Side-chain edits in a minibinder against a Pontiella STAS/SEC14 domain-containing protein

The target was a STAS/SEC14 domain-containing protein from Pontiella, modeled with this sequence: MYHIHENPDHLLVEFRRDFDYPMIQTIIHHETTMLEYPATNDIWLIGTHHADIRLGELESMVQEFQCRCPKDATRTKTAVVCDQGLTQAVIELWMAEAQKRVAFEMRMFKTLEEAEGWLGVAVAEVA

The starting design was a 67-residue minibinder: MSRREKERFAEAFYYLARRLRDDGELVFDEDLFDEYARRAGLDSEEDRREVRSIFREIARRYDAANQ

Predicted structure:
Amino acid sequence: MYHIHENPDHLLVEFRRDFDYPMIQTIIHHETTMLEYPATNDIWLIGTHHADIRLGELESMVQEFQCRCPKDATRTKTAVVCDQGLTQAVIELWMAEAQKRVAFEMRMFKTLEEAEGWLGVAVAEVA
Amino acid sequence: MSRREKERFAEAFYYLARRLRDDGELVFDEDLFDEYARRAGLDSEEDRREVRSIFREIARRYDAANQ
Repeated sequence: MYHIHENPDHLLVEFRRDFDYPMIQTIIHHETTMLEYPATNDIWLIGTHHADIRLGELESMVQEFQCRCPKDATRTKTAVVCDQGLTQAVIELWMAEAQKRVAFEMRMFKTLEEAEGWLGVAVAEVA
Repeated sequence: MSRREKERFAEAFYYLARRLRDDGELVFDEDLFDEYARRAGLDSEEDRREVRSIFREIARRYDAANQ
């Protein structure tokens, strides 16, 4: 389904298939079991995979991030890397509202290199 | 674009639109719709009409939930 690469200064979430809300919940839970969450930046590498997320699940995603976000998580960055038009549009529409309600900064990119540049990390040698 | 894909887009656009509402009424921002529809590959007027129809149905359905 996915793999989380633990790097010194960020987590890289590699998507390996199309995804739905249960998969997002699983990824979020997985991150909470890792060292220094939520004090670390992350990259969600969706690539060209398709999202199947329903309206009620969009709101649940915001609430889940709000509930999981500790009081001191306010300066982390989450980069979303997506190069699939519909998925990109759906996530950007969601982010436009969610960004107002979560403590961390979110930004969309088409390439991993752009996301790494935004986080200020070295270019990853991913496949 | 498939009907399922149009539904997912309309749902996401409704999610944003209800958060942009003025005085509790939904505001359909035409410029924003055009921008995101183009990004999503909703290029035909037929597809856009279908998405608008789905959006109105969603808005009607969720109006009762806001009572």

The site comprised target loop residues H50 to R54, the adjoining helical residues L55, L58, E59 and V62, and a helical stretch from G85 to R101. The binder faced it mainly with its first helix, supported by Y36, R39 and A40 on its second helix and Y62 on its third. All structures were computational models, and the binding outcomes were predicted from them rather than measured.

The first design made the edit L16D in the binder's first helix, where the leucine had rested against target L93. The result was a large predicted loss relative to the starting design. The variant could not be placed reliably on the target, so its contacts were unknown. A short, charged aspartate was probably a poor partner for the nonpolar surface that leucine had covered.

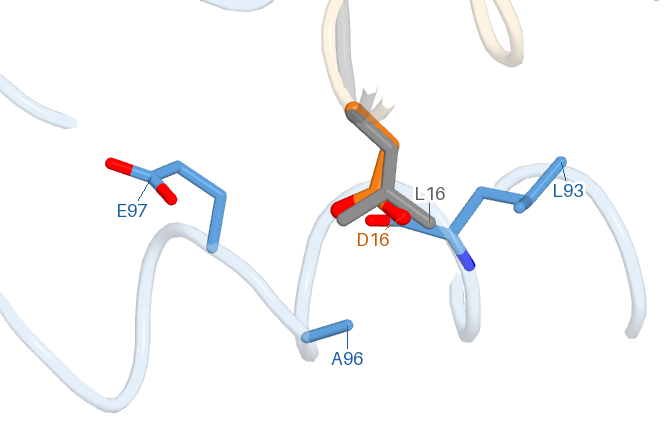
L16D overlaid on the earlier design's pose, with the old side chain in gray, the new one in orange and target L93, A96 and E97 in blue. Throughout, dashed lines are the polar contacts of just the one model drawn; some don't hold up in repeat predictions, and the text doesn't count them.

A12K replaced an alanine one turn earlier, which lay against target V90 and L93. Computed binding went down sharply, and again no dependable pose emerged. Lysine likely needed more room than this spot offered and would have brought a charge among hydrophobic side chains.

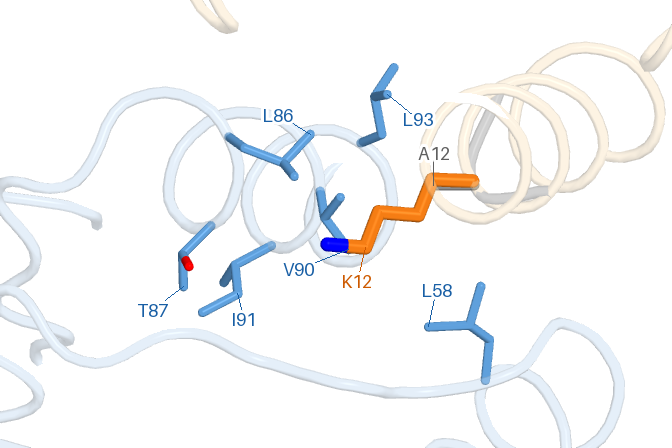
A12K overlaid on the earlier design's pose, with target L58, L86, V90 and L93.

E5M changed a first-helix glutamate that touched target L86. Predicted binding was essentially unchanged, and the starting design remained the running best. Methionine kept the contact with L86, while binder R8 came to lie against target D52. The carbon stem of glutamate may already have supplied the useful packing.

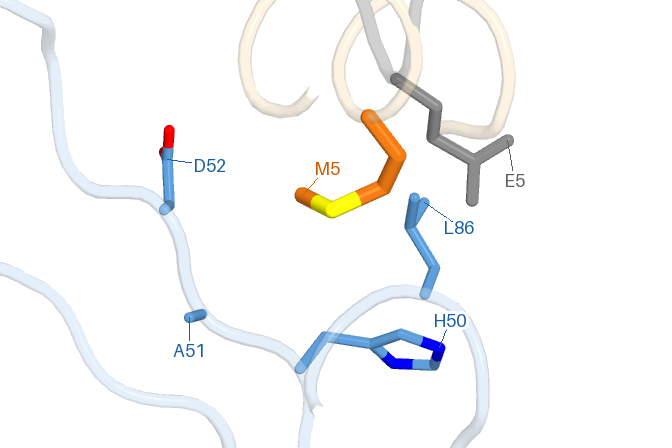
E5M with target H50, A51, D52 and L86.

R8M replaced a first-helix arginine that formed a salt bridge with target D52 and lay against the positively charged target R54. This design was expected to be a much stronger binder and became the running best. Methionine contacted target A51, D52, I53, L86 and V90, spanning the loop and the helix, and binder R4 now sat near target R54. Filling this largely nonpolar space and removing the repulsion at position 8 apparently outweighed the lost salt bridge.

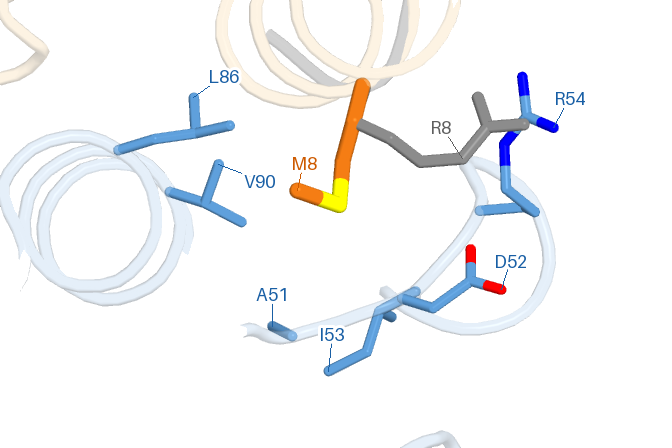
R8M with target A51, D52, I53, R54, L86 and V90.

On the binder's second helix, Y36R replaced a tyrosine that covered target A89, E92 and L93. The predicted effect was strongly negative. Arginine retained only the contact with L93 and formed no salt bridge with E92, despite their opposite charges. The broad face of the ring probably fitted this surface better than a flexible, charged chain.

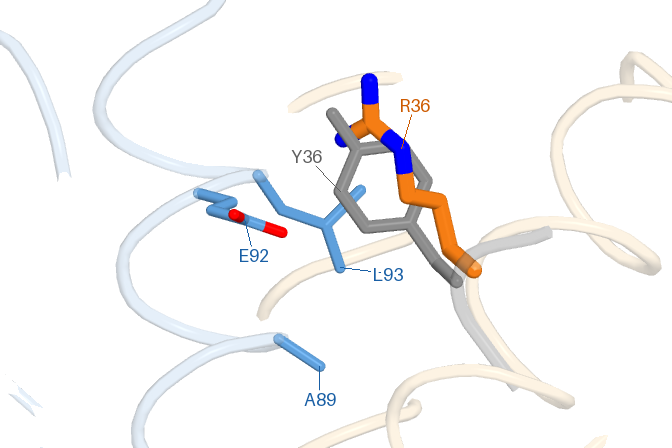
Y36R with target A89, E92 and L93.

M1H altered the binder's N-terminal residue, which reached target L86 from a loop. Computed binding went down. Histidine made no persistent contact with the target, suggesting that the more polar ring was less suited than methionine to lying against a leucine.

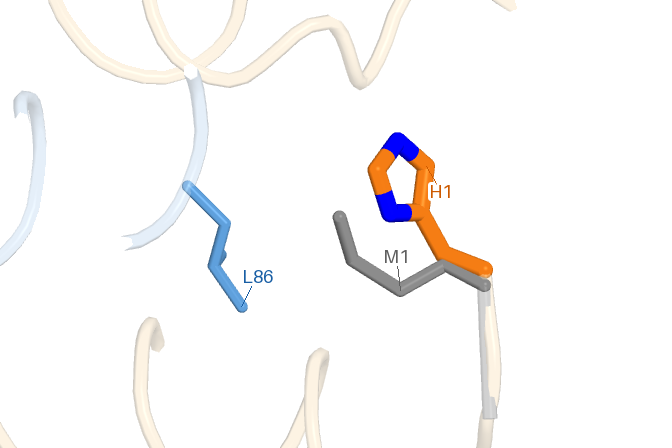
M1H with target L86.

E5A returned to the binder glutamate beside target L86. The design was expected to be a weaker binder than the running best. Alanine only grazed the leucine. Since methionine had been tolerated here earlier, the position seemed to depend on side-chain reach more than on charge.

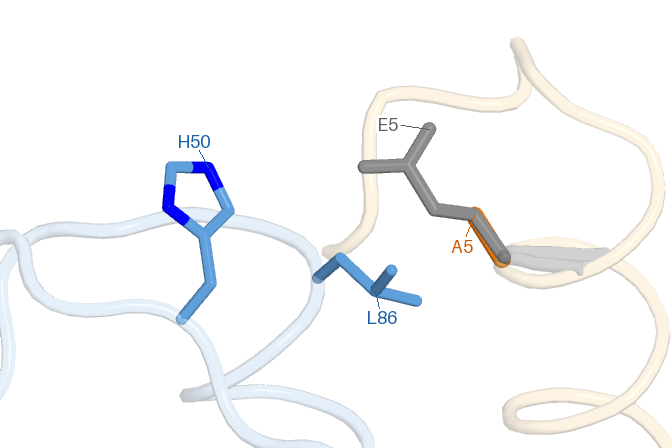
E5A with target H50 and L86.

R4K exchanged a first-helix arginine that paired with target D52 and sat near target R54. Computed binding held about level, and the edit was not retained. Lysine preserved the salt bridge and no longer approached R54, so either positive side chain appeared adequate.

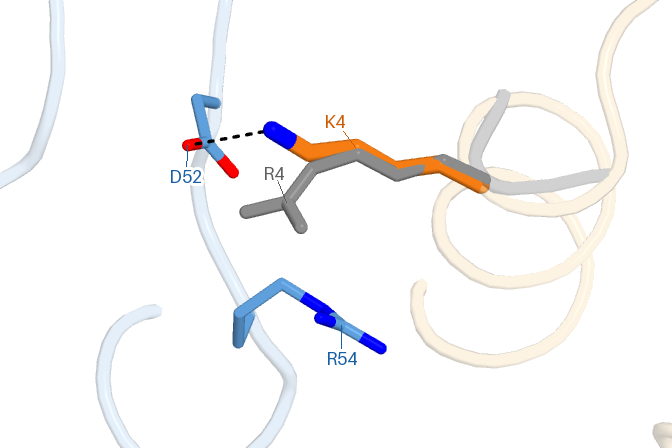
R4K with target D52 and R54.

L20R lay in the loop after the binder's first helix, where leucine had no consistent contact with the target. It produced a predicted gain and joined R8M in the running best. Arginine had no consistent target contact in this design either, so the contacts did not explain the improvement.

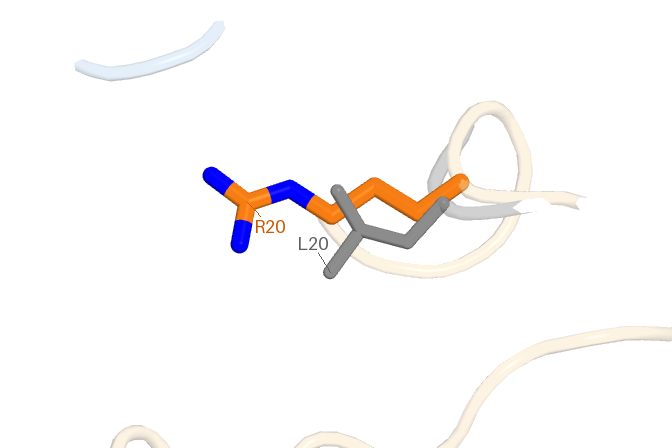
L20R, with no target residue close enough to be drawn.

Y15L replaced a first-helix tyrosine that sat among target L55, L58, E59, W94 and E97 and hydrogen-bonded to E59. A large predicted loss followed. Leucine still touched L55, E59 and E97, but lost L58, W94 and the hydrogen bond. Both the reach of the ring and its hydroxyl may have mattered, although this edit could not separate them.

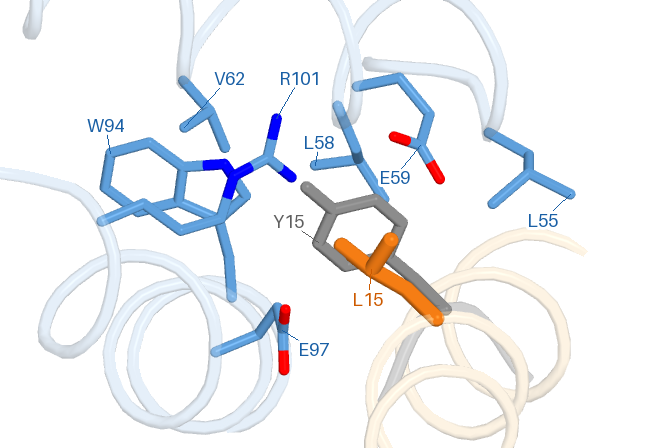
Y15L with target L55, L58, E59, W94 and E97.

E7I changed a first-helix glutamate that only brushed target R54. The predicted effect was neutral, and glutamate was kept. Isoleucine made the same glancing contact, consistent with a position at the margin of the interface.

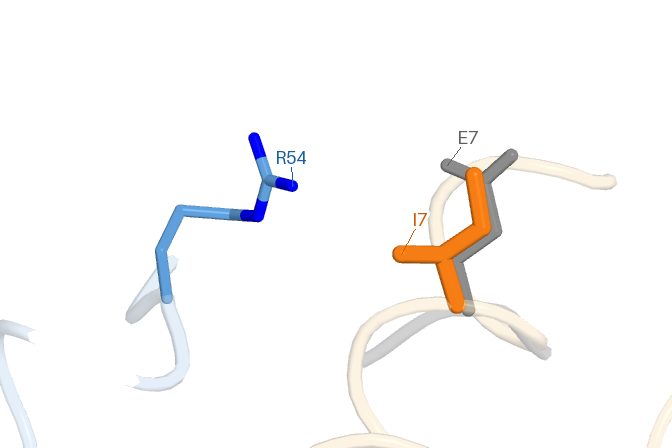
E7I with target R54.

R39Y replaced the second-helix arginine that formed a salt bridge with target E92. Computed binding fell. Tyrosine skimmed target G85, L86, A89 and E92, and contacts appeared between binder M1 and target L86 and between binder E11 and target R54. These additions apparently did not make up for the missing charge pair.

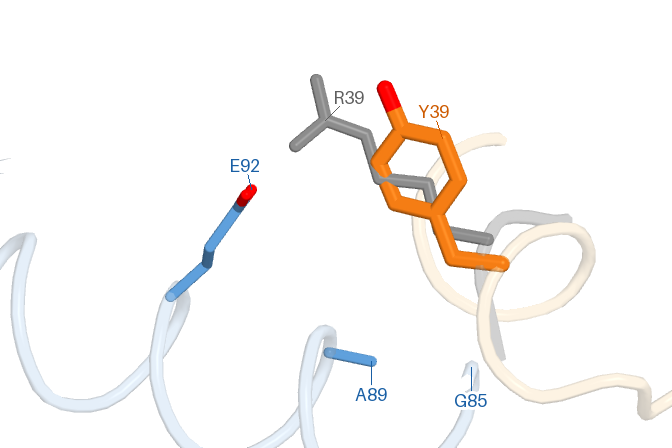
R39Y with target G85, A89 and E92.

On the binder's third helix, E45P replaced a glutamate with no regular target partner. There was no appreciable predicted gain or loss, and the running best stood. Proline likewise stayed clear of the target. Although proline often disrupts helices, it seemed to be tolerated here.

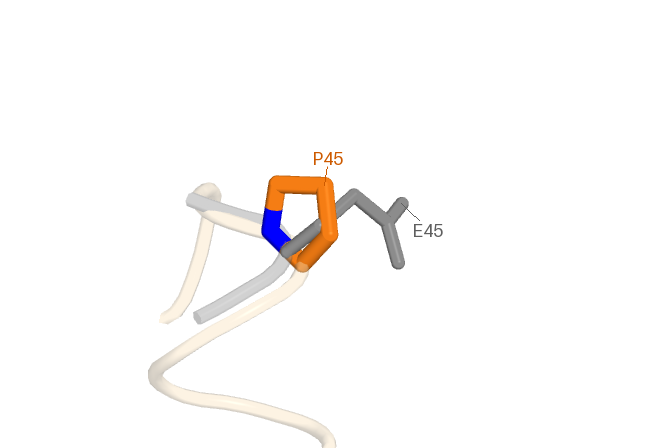
E45P, with no target residue within drawing range.

R4K was tried again, now on the R8M+L20R background, where the arginine still paired with target D52 near target R54. Predicted binding again stayed about the same, and arginine was retained. Lysine kept the salt bridge, while binder M1 gained contact with target L86 and binder R18 lost a salt bridge with target E59. The repeat supported the view that either basic residue could serve at position 4.

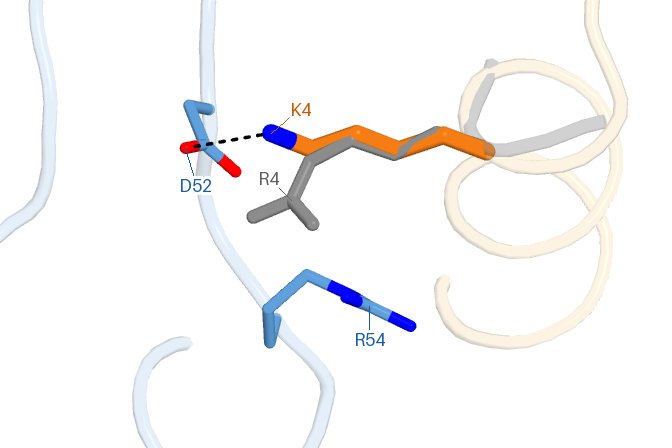
R4K beside target D52 and R54.

E11F replaced a first-helix glutamate that formed a salt bridge with target R54, touched target L55 and hydrogen-bonded to that leucine's backbone. The design was expected to be a far weaker binder. Phenylalanine lay against both residues but could make neither polar interaction. In addition, binder M8, F9 and Y15 lost contact with target I53, A89 and L55, respectively. The ring probably both removed a polar anchor and disturbed the seating of the helix.

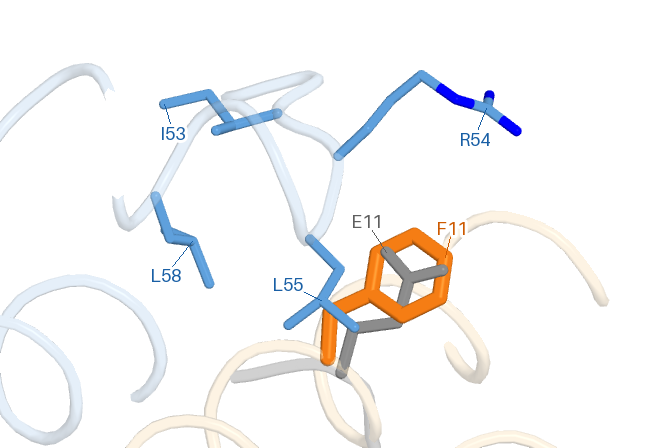
E11F with target I53, R54, L55 and L58.

L16Y revisited the binder leucine that by now contacted target A96 as well as L93. The predicted effect was positive, making R8M+L16Y+L20R the running best. Tyrosine touched the same target residues. Elsewhere, binder M1 gained packing against target L86 and binder E11 against target R54, while binder F9 lost contact with target L93. Unlike aspartate, tyrosine could cover the nonpolar patch, and it may also have shifted the helix into a more favorable position.

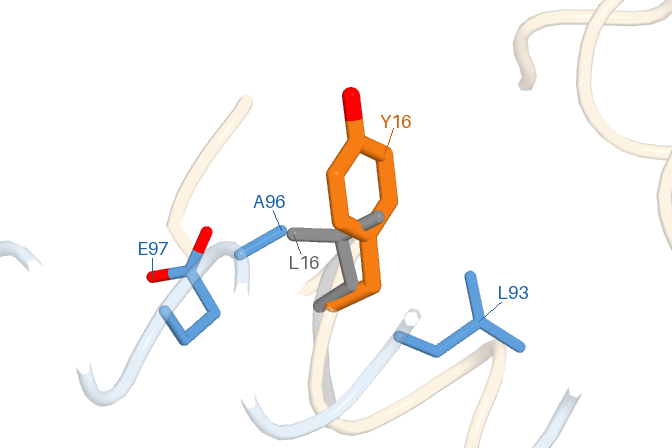
L16Y with target L93, A96 and E97.

K6L changed a first-helix lysine that had no lasting contact with the target. Computed binding scarcely moved, and the edit was not carried forward. Leucine also remained out of contact. Binder R4 gained a hydrogen bond to the backbone of target I53 while binder M8 lost its contact with that residue, changes that may have offset each other.

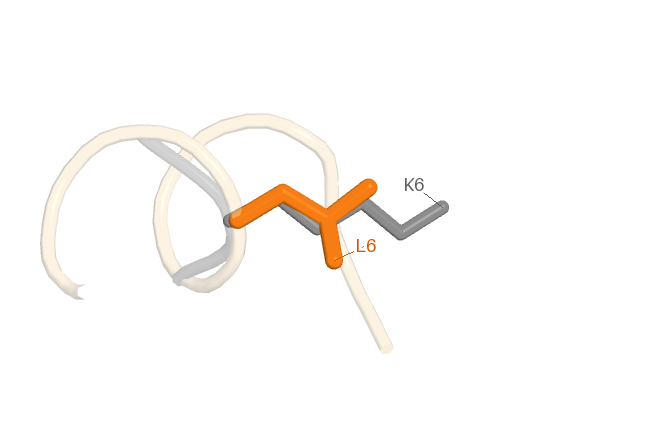
K6L, with no target residue near enough to show.

Y16F removed the hydroxyl from the binder tyrosine lying on target L93 and A96. This brought a predicted loss, so tyrosine stayed. Phenylalanine kept both contacts, but binder E11 lost its salt bridge and packing with target R54. Binder R4 came to touch R54, and binder R19 was no longer close to target R101. The hydroxyl had shown no hydrogen bond to the target, so its apparent benefit may have been indirect, perhaps through the positioning of the helix.

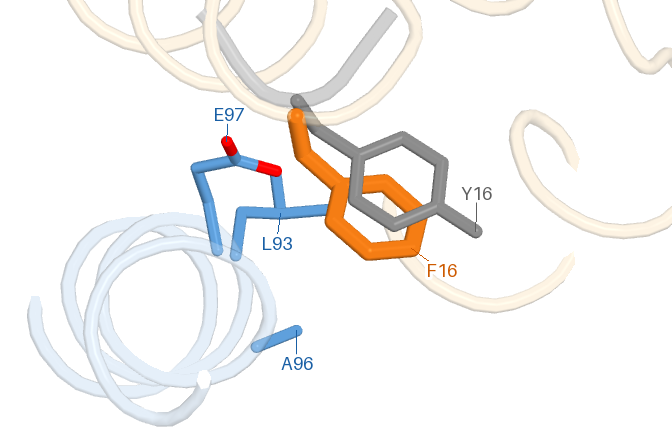
Y16F with target L93, A96 and E97.

L32H replaced a second-helix leucine that made no sustained contact with the target. The design was expected to bind about as well as the running best and was not adopted. Histidine found no regular target partner either, which probably accounted for the lack of effect.

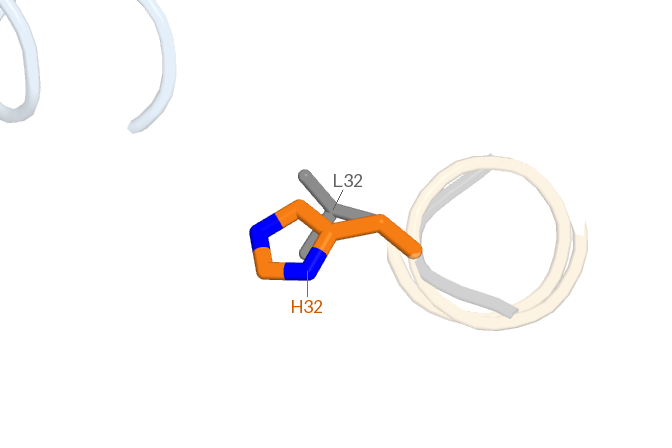
L32H, with no target residue close enough to appear.

The best design overall was R8M+L16Y+L20R, which was expected to be a much stronger binder than the starting design. Its interface was modeled with confidence. In that model, binder R20 formed a salt bridge with target E97 while lying near target K100, although this pairing had not been evident when L20R was introduced. Binder E7 and R18 also formed salt bridges, with target R54 and E59, respectively.

Its sequence was: MSRREKEMFAEAFYYYARRRRDDGELVFDEDLFDEYARRAGLDSEEDRREVRSIFREIARRYDAANQ

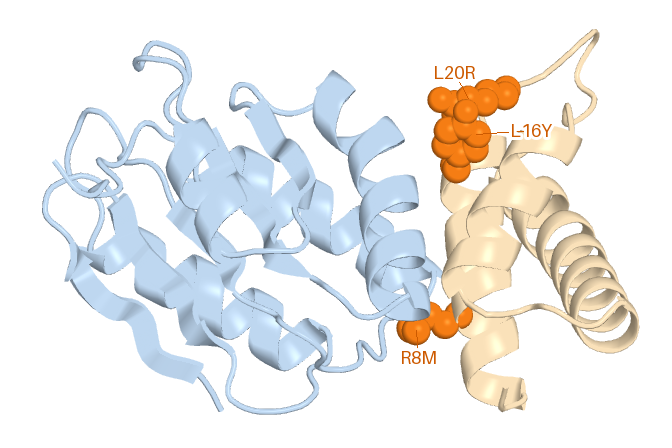
The whole final complex, with the target in pale blue, the binder in pale orange and the side chains changed by R8M+L16Y+L20R as orange spheres.

Taken together, the predictions favored a binder helix that covered the nonpolar target surface around L86, V90 and L93 with side chains of suitable size. They favored methionine at binder position 8, reaching between the target's loop and helix, and a small alanine at 12. Tyrosine was preferred at 15, where it reached target L58 and W94 and hydrogen-bonded to E59, and at 16, where it outperformed both leucine and phenylalanine. On the second helix, tyrosine at 36 extended the coverage over target A89, E92 and L93. Methionine at 1 and a side chain longer than alanine at 5 were favored beside target L86.

Around this core, the predictions favored specific charge pairs: binder E11 with target R54, binder R39 with target E92, and either arginine or lysine at binder position 4 with target D52. Binder positions 6, 7, 32 and 45 each tolerated the one edit tried. The predictions disfavored the charged residues tested at core positions 8, 12, 16 and 36, a smaller side chain at 15, and aromatic rings in place of the salt-bridging residues at 11 and 39.